The target was a TusE/DsrC/DsvC family sulfur relay protein.

Target sequence: MPTVEYEGKSFNVDEDGFIDDFNNWNEDWMIYVKSTEGIEELTDEHKKVVEVLQAYYKKNGIAPMVRILSKVTGYKLKYIYELFPSGPGKGACKMAGLPKPTGCV

Starting nanobody, numbered sequentially along the chain: EVQLVESGGGLVQTGDSLRLSCAASGSTSGILWEAWFRQAPGKQRELVARVYFGILTEYADFAKVRFTISRDTAKQTVYLQMSSLRPEDTAVYYCAVELNDRTYWGQGTQVTVSS

Computed backbone of the complex, before any changes:
Amino acid sequence: MPTVEYEGKSFNVDEDGFIDDFNNWNEDWMIYVKSTEGIEELTDEHKKVVEVLQAYYKKNGIAPMVRILSKVTGYKLKYIYELFPSGPGKGACKMAGLPKPTGCV
Amino acid sequence: EVQLVESGGGLVQTGDSLRLSCAASGSTSGILWEAWFRQAPGKQRELVARVYFGILTEYADFAKVRFTISRDTAKQTVYLQMSSLRPEDTAVYYCAVELNDRTYWGQGTQVTVSS
Repeated sequence: MPTVEYEGKSFNVDEDGFIDDFNNWNEDWMIYVKSTEGIEELTDEHKKVVEVLQAYYKKNGIAPMVRILSKVTGYKLKYIYELFPSGPGKGACKMAGLPKPTGCV
Repeated sequence: EVQLVESGGGLVQTGDSLRLSCAASGSTSGILWEAWFRQAPGKQRELVARVYFGILTEYADFAKVRFTISRDTAKQTVYLQMSSLRPEDTAVYYCAVELNDRTYWGQGTQVTVSS
């Protein structure tokens, strides 16, 4: 498995750059993904989106559909794209340490 | 379909604690959130506490310090632990869940806090 290192931390990733094991996720992973995805600053809104994704994933074993993410966060899909320009899948789910989504998030 | 039955309400004095219970029966798979609401005489029903996915909790400002929502998954029961009760907490307390985009409500349990 490919490995990435960022600021003295090491992560195993898949071929699309998603962390290979959710249990290895930490806040340093968020900072790494911020740097690679072109997100300028991590705000409390970014962190809220990640928190909801992780809680849903812990309960259900899959990423939520975008409708559920929007409902629980209170953020419209357009605003989620402003926070994560690569979108809820490649951006938000990746930052949250979820596996690469196979369908619409 | 899910049915909700609240219990644990009653008459208590200022400063007392109470634990409300909400027993769920029927199919509970796929619940998005479980919650407690309250409605005082002449007021609109208001959120007290909610838990999403059994994990993420949300509290109204008045409840953040004094109340705790919790779950017993094995018993399919949601609790509201209320501490340091005040006369203004007097209300009918309702359990609610969202399942399949529909909200189900219990019948409510009366909590009366005397000074």

All structures and binding effects were predicted by computation; none was measured experimentally.

## Step 1: Positions 55, 57 and 98

Swapping the binder's isoleucine 55 to glutamate, threonine 57 to lysine and glutamate 98 to aspartate was predicted to weaken binding. In CDR2, Ile55 had rested against target Ala55 and Lys58, whereas Glu55 met only Ala55. Position 57 made no lasting contact, and Asp98 in CDR3 preserved the salt bridge to target Lys71. Lost hydrophobic packing was a plausible cause, and the starting design remained the current lead.

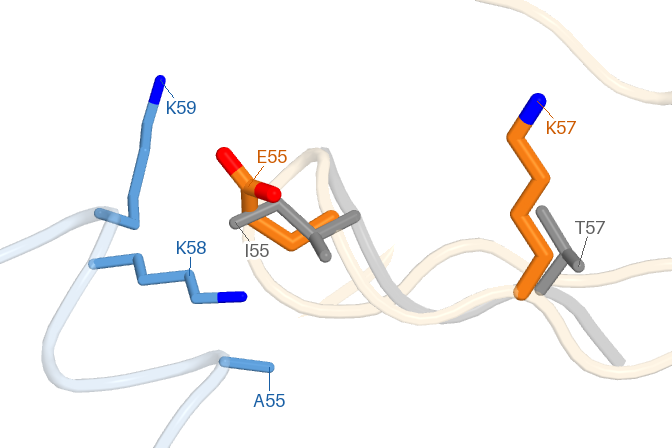
Isoleucine 55 to glutamate and threonine 57 to lysine (old side chains gray, new orange), with target Ala55, Lys58 and Lys59 (blue). In every panel, a dashed line is a polar contact in that particular model; the discussion ignores those that don't recur across predictions.

## Step 2: Positions 52 and 55

With tyrosine 52 to glutamine and isoleucine 55 to phenylalanine, the nanobody was expected to be a much weaker binder. Tyr52 in CDR2 had covered target Val72. The variant could not be placed reliably, leaving each swap's role unclear.

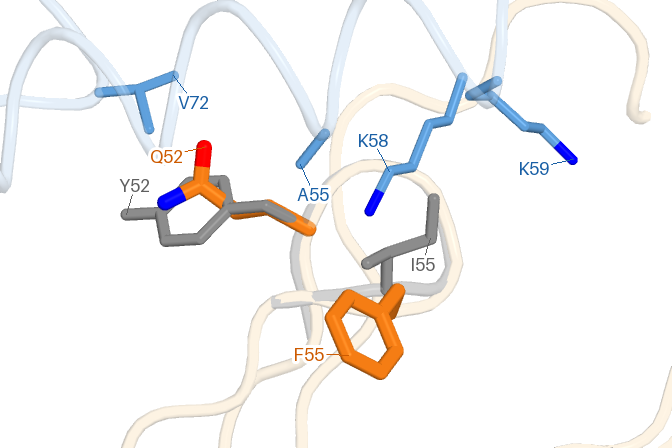
Tyrosine 52 to glutamine and isoleucine 55 to phenylalanine, overlaid on the earlier pose with target Ala55, Lys58 and Val72.

## Step 3: Position 53

Changing phenylalanine 53 to tryptophan left predicted binding about the same. The larger CDR2 ring retained contacts with target Val52, Ala55, Tyr56, Lys59 and Val72 and also reached Ile68. This largely nonpolar patch apparently accommodated either ring, and the swap was not kept.

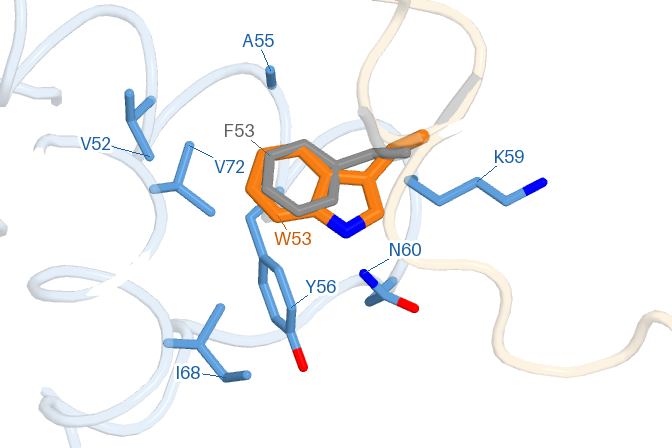
Phenylalanine 53 to tryptophan, with target Val52, Tyr56, Ile68 and Val72.

## Step 4: Positions 32, 53 and 56

Together, leucine 32 to phenylalanine, phenylalanine 53 to tryptophan and leucine 56 to tyrosine were predicted to strengthen binding, and this design became the current lead. In CDR1, Leu32 had touched only target Lys71, while Phe32 also reached Ile68 and Val72. In CDR2, binder Tyr56 kept leucine's contacts with target Glu51 and Val52 and added Val72. Trp53 had the same partners as Phe53.

Elsewhere, Ile55 gained contact with target Lys59, and Asp101 in CDR3 lost its salt bridge to target Arg67. Because Trp53 alone had made little difference, broader aromatic coverage from positions 32 and 56 was a likely explanation, although neither was isolated.

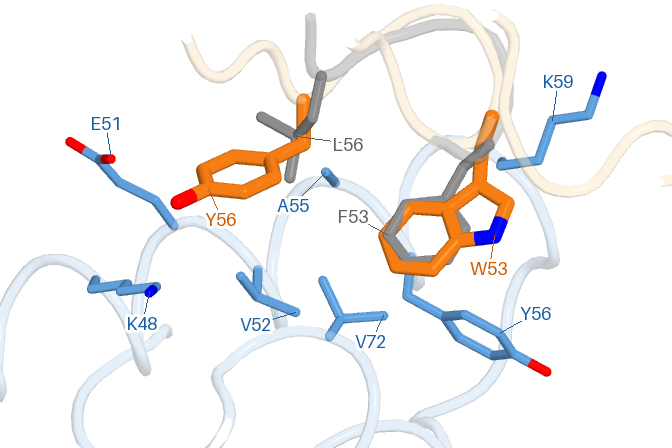
Phenylalanine 53 to tryptophan and leucine 56 to tyrosine, with target Glu51, Val52, Tyr56 and Val72.

## Step 5: Positions 32 and 52

Swapping phenylalanine 32 to tyrosine and tyrosine 52 to lysine was predicted to weaken binding greatly. No dependable complex emerged. Both original rings had touched target Val72, where an added hydroxyl or charge may have been costly to bury.

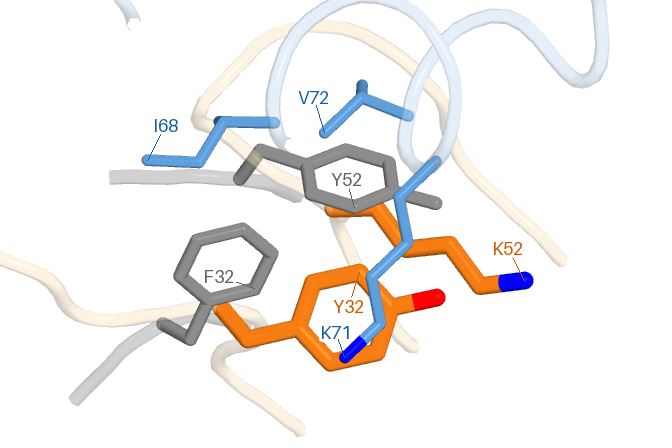
Phenylalanine 32 to tyrosine and tyrosine 52 to lysine, with target Ile68, Lys71 and Val72.

## Step 6: Positions 30 and 57

The variant carrying glycine 30 to aspartate and threonine 57 to lysine was expected to be a stronger binder and became the current lead. Neither position 30 in CDR1 nor 57 in CDR2 touched the target consistently before or after, and Ile55 lost contact with target Lys59. The contacts did not explain the gain.

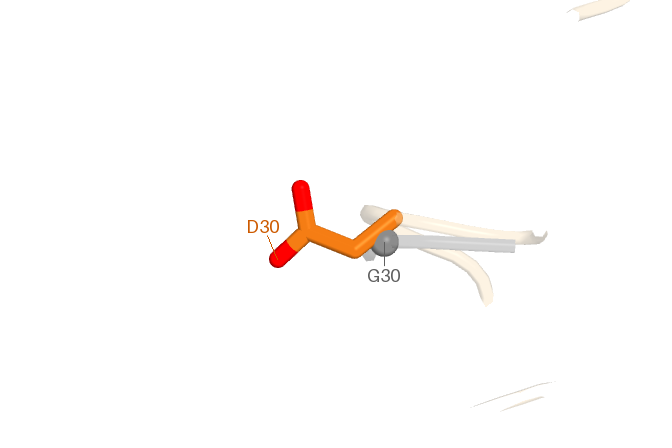
Glycine 30 to aspartate, with no target residue near enough to draw.

## Step 7: Positions 52, 55 and 56

Three swaps, tyrosine 52 to isoleucine, isoleucine 55 to phenylalanine and tyrosine 56 to phenylalanine, were predicted to weaken binding sharply. The original residues had spanned target Glu51, Val52, Ala55, Lys58 and Val72, but the variant's placement was uncertain. All three replacements were nonpolar, suggesting that hydrophobicity alone was insufficient.

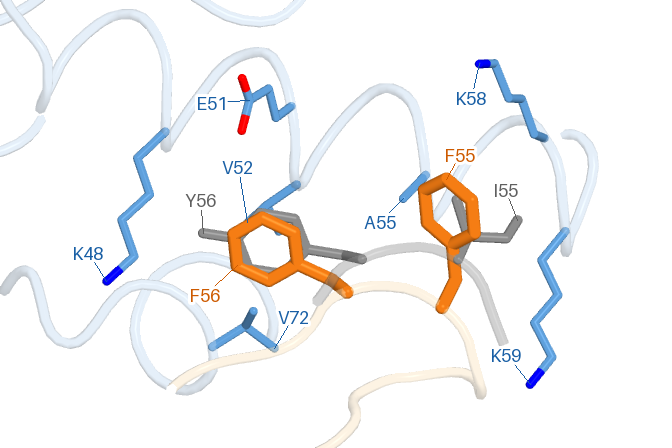
Isoleucine 55 to phenylalanine and tyrosine 56 to phenylalanine, with target Glu51, Val52, Ala55 and Lys58.

## Step 8: Positions 32 and 52

A much weaker binder was expected from phenylalanine 32 to isoleucine with tyrosine 52 to leucine. Ile32 lost target Ile68 and Lys71 and only grazed Val72. Leu52 still met Val72, but binder Tyr56 no longer did. Trp53 gained target Ile68, and binder Glu58 and Asp101 formed salt bridges with target Lys48 and Lys71, respectively. These additions apparently could not replace the aromatic packing.

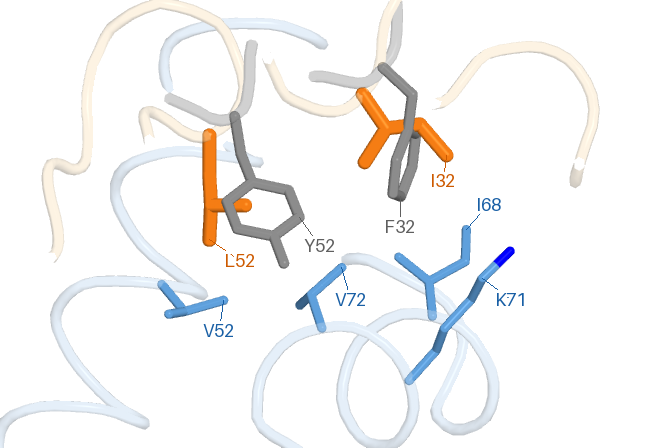
Phenylalanine 32 to isoleucine and tyrosine 52 to leucine, with target Ile68, Lys71 and Val72.

## Step 9: Position 55

On its own, isoleucine 55 to arginine was predicted to weaken binding substantially. Ile55 had lain against target Ala55 and Lys58, and the variant gave no trustworthy bound arrangement. A long, positive side chain probably suited neither the small alanine nor the nearby target lysines.

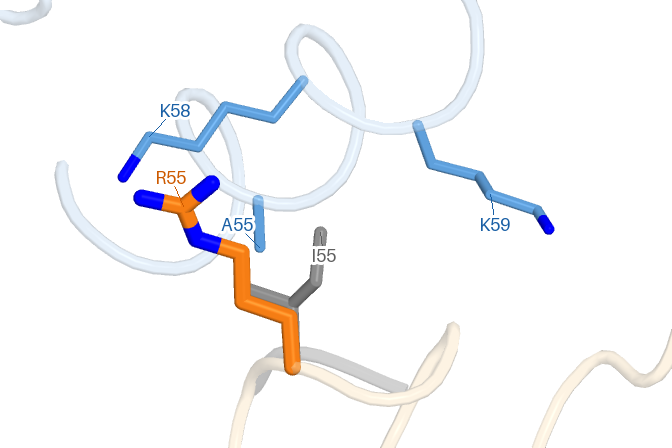
Isoleucine 55 to arginine, overlaid on the earlier pose with target Ala55, Lys58 and Lys59.

## Step 10: Positions 53 and 55

Combining tryptophan 53 to phenylalanine with isoleucine 55 to glutamate was expected to give a far weaker binder. Phe53 lost target Val52, and Glu55 lost target Lys58. As in step 1, glutamate formed no salt bridge there, suggesting that this site favored packing against the lysine's hydrocarbon stem over charge pairing.

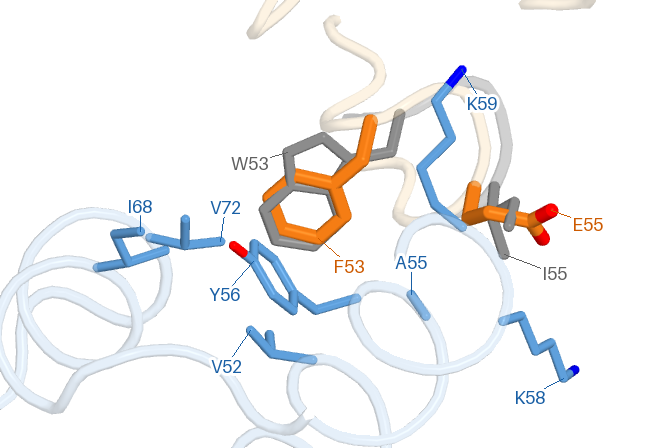
Tryptophan 53 to phenylalanine and isoleucine 55 to glutamate, with target Val52, Ala55, Lys58 and Lys59.

## Step 11: Positions 55 and 56

Predicted binding weakened markedly with isoleucine 55 to valine and tyrosine 56 to leucine. Val55 retained target Ala55 but lost Lys58, while Leu56 exchanged target Val72 for Ala55. The smaller side chains seemed to lack the necessary reach.

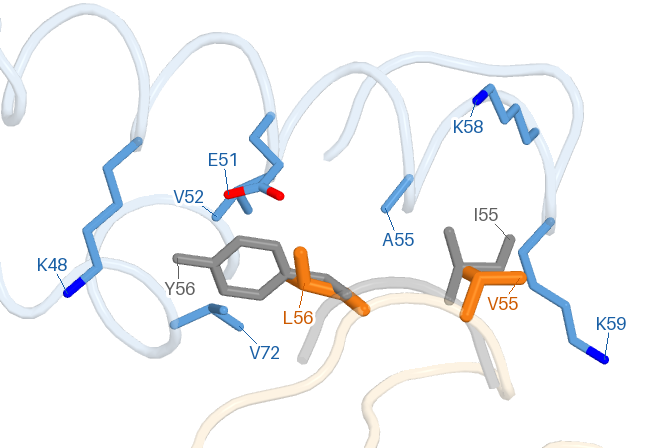
Isoleucine 55 to valine and tyrosine 56 to leucine, with target Ala55, Lys58 and Val72.

## Step 12: Positions 53 and 98

Swapping tryptophan 53 to methionine and glutamate 98 to glutamine was predicted to weaken binding severely. The variant had no reliable pose. It lacked both the ring with the broadest contacts and the charge that had paired with target Lys71, and either loss could have mattered.

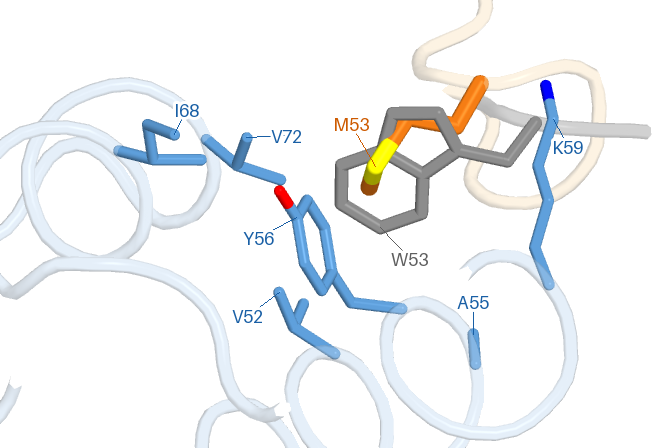
Tryptophan 53 to methionine, with target Val52, Tyr56, Lys59 and Val72.

## Step 13: Position 31

The single swap of isoleucine 31 to phenylalanine was predicted to strengthen binding and was carried into the current lead. This CDR1 position made no persistent target contact with either side chain. However, neighboring Asp30 gained a salt bridge to target Lys59, Ile55 again touched that lysine, and Asp101 paired with target Lys71. The benefit was probably indirect, perhaps through a change in loop shape.

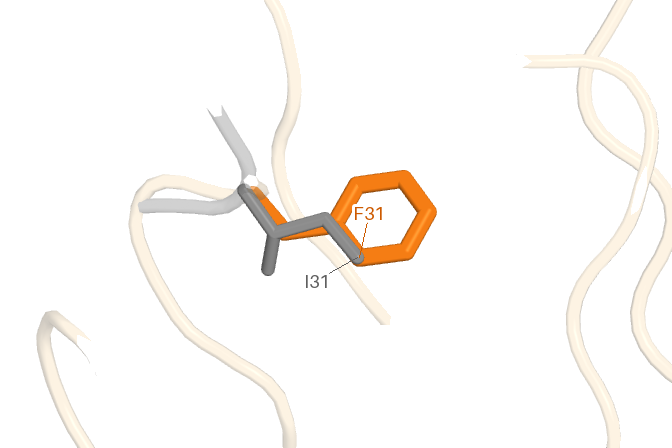
Isoleucine 31 to phenylalanine, with no target residue near enough to draw.

## Step 14: Positions 32 and 56

Reverting phenylalanine 32 to leucine and tyrosine 56 to leucine was expected to yield a weaker binder. Leu32 kept only target Lys71, and Leu56 only target Val52. Although Trp53 picked up target Ile68, both leucines missed Val72, supporting the interpretation of step 4.

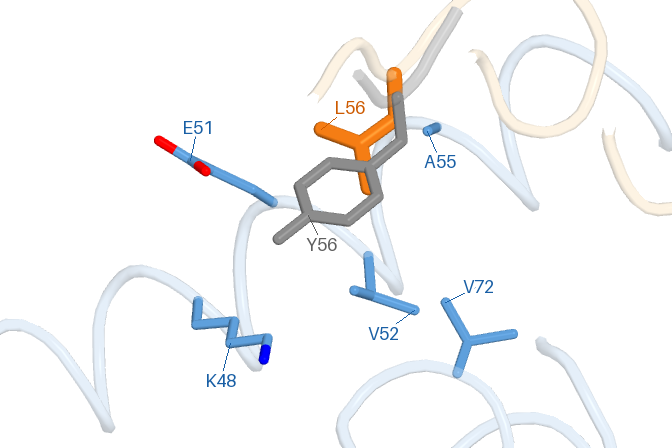
Tyrosine 56 to leucine, with target Glu51, Val52 and Val72.

## Step 15: Positions 52, 56 and 98

The combination of tyrosine 52 to leucine, tyrosine 56 to serine and glutamate 98 to asparagine was predicted to weaken binding greatly. It removed two rings from target Val72 and a charged partner from target Lys71. Any of these may have contributed, but the complex was too uncertain to assign new contacts.

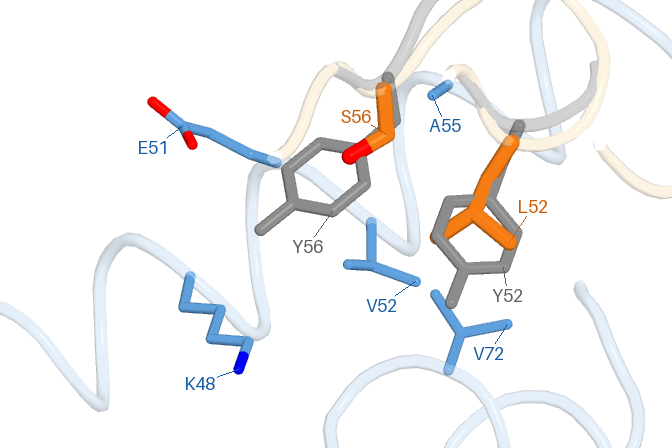
Tyrosine 52 to leucine and tyrosine 56 to serine, overlaid on the earlier pose with target Glu51, Val52 and Val72.

## Step 16: Positions 52 and 53

After tyrosine 52 to histidine and tryptophan 53 to tyrosine, the design was expected to be a far weaker binder. No convincing pose was found. Both positions remained aromatic, but smaller, more polar rings may have matched the surface around target Val72 poorly.

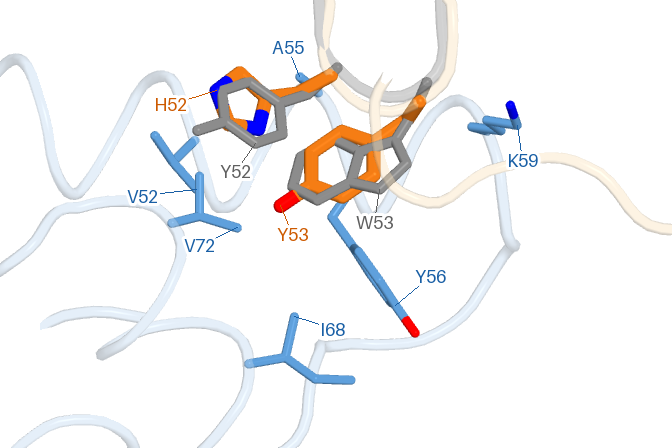
Tyrosine 52 to histidine and tryptophan 53 to tyrosine, with target Val52, Tyr56 and Val72.

## Step 17: Positions 32, 56 and 98

Much weaker binding was predicted for phenylalanine 32 to methionine, tyrosine 56 to arginine and glutamate 98 to leucine. The variant could not be positioned with confidence. Losing two rings beside target Val72 and Glu98's salt bridge to target Lys71 offered a plausible joint explanation.

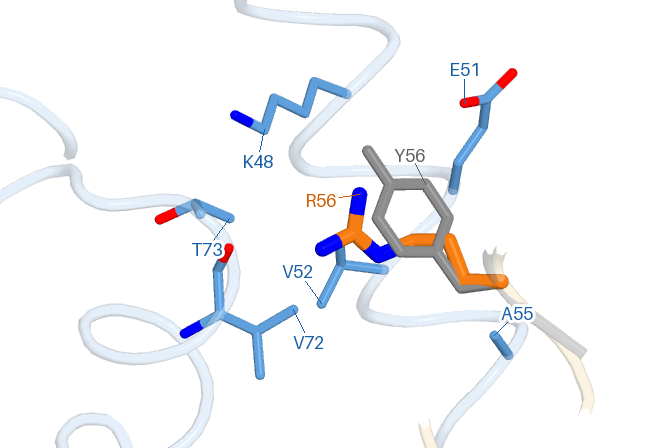
Tyrosine 56 to arginine, overlaid on the earlier pose with target Lys48, Glu51, Val52 and Val72.

## Final design and target preferences

The best design came from step 13 and carried Asp30, Phe31, Phe32, Trp53, Tyr56 and Lys57. Its interface was modelled confidently, and it was expected to be a much stronger binder than the starting nanobody.

Final sequence: EVQLVESGGGLVQTGDSLRLSCAASGSTSDFFWEAWFRQAPGKQRELVARVYWGIYKEYADFAKVRFTISRDTAKQTVYLQMSSLRPEDTAVYYCAVELNDRTYWGQGTQVTVSS

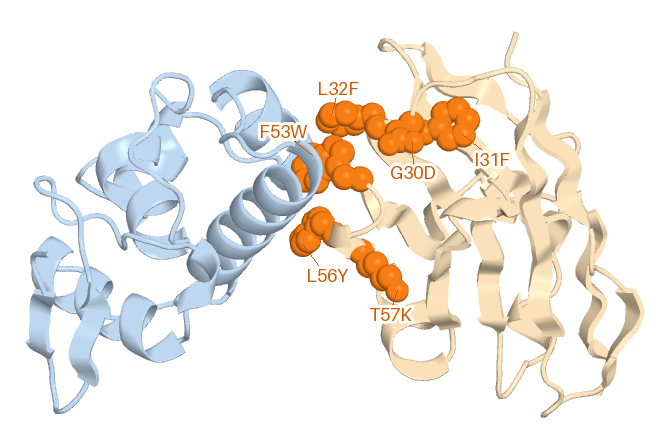
The final complex, with the target pale blue, the binder pale orange and side chains differing from the start as orange spheres.

The predictions favored aromatic residues at binder positions 32, 52, 53 and 56, gathered around Val72 on the target's helical surface. Phe32 and Tyr56 together outperformed leucines, and position 53 accepted tryptophan or phenylalanine in the starting design. Every variant lacking Tyr52 fared much worse, although that residue was never changed alone. At position 55, isoleucine appeared best suited to target Ala55, Lys58 and Lys59.

Around this core, the favored design paired acidic side chains with target lysines: Asp30 with Lys59, and Glu98 and Asp101 with Lys71. Binder Phe31 helped without steady contact of its own. The predictions argued against arginine at position 55 and, from combined swaps only, against other replacements of Ile55, smaller or more polar substitutes for the core rings, and shortening or neutralizing Glu98.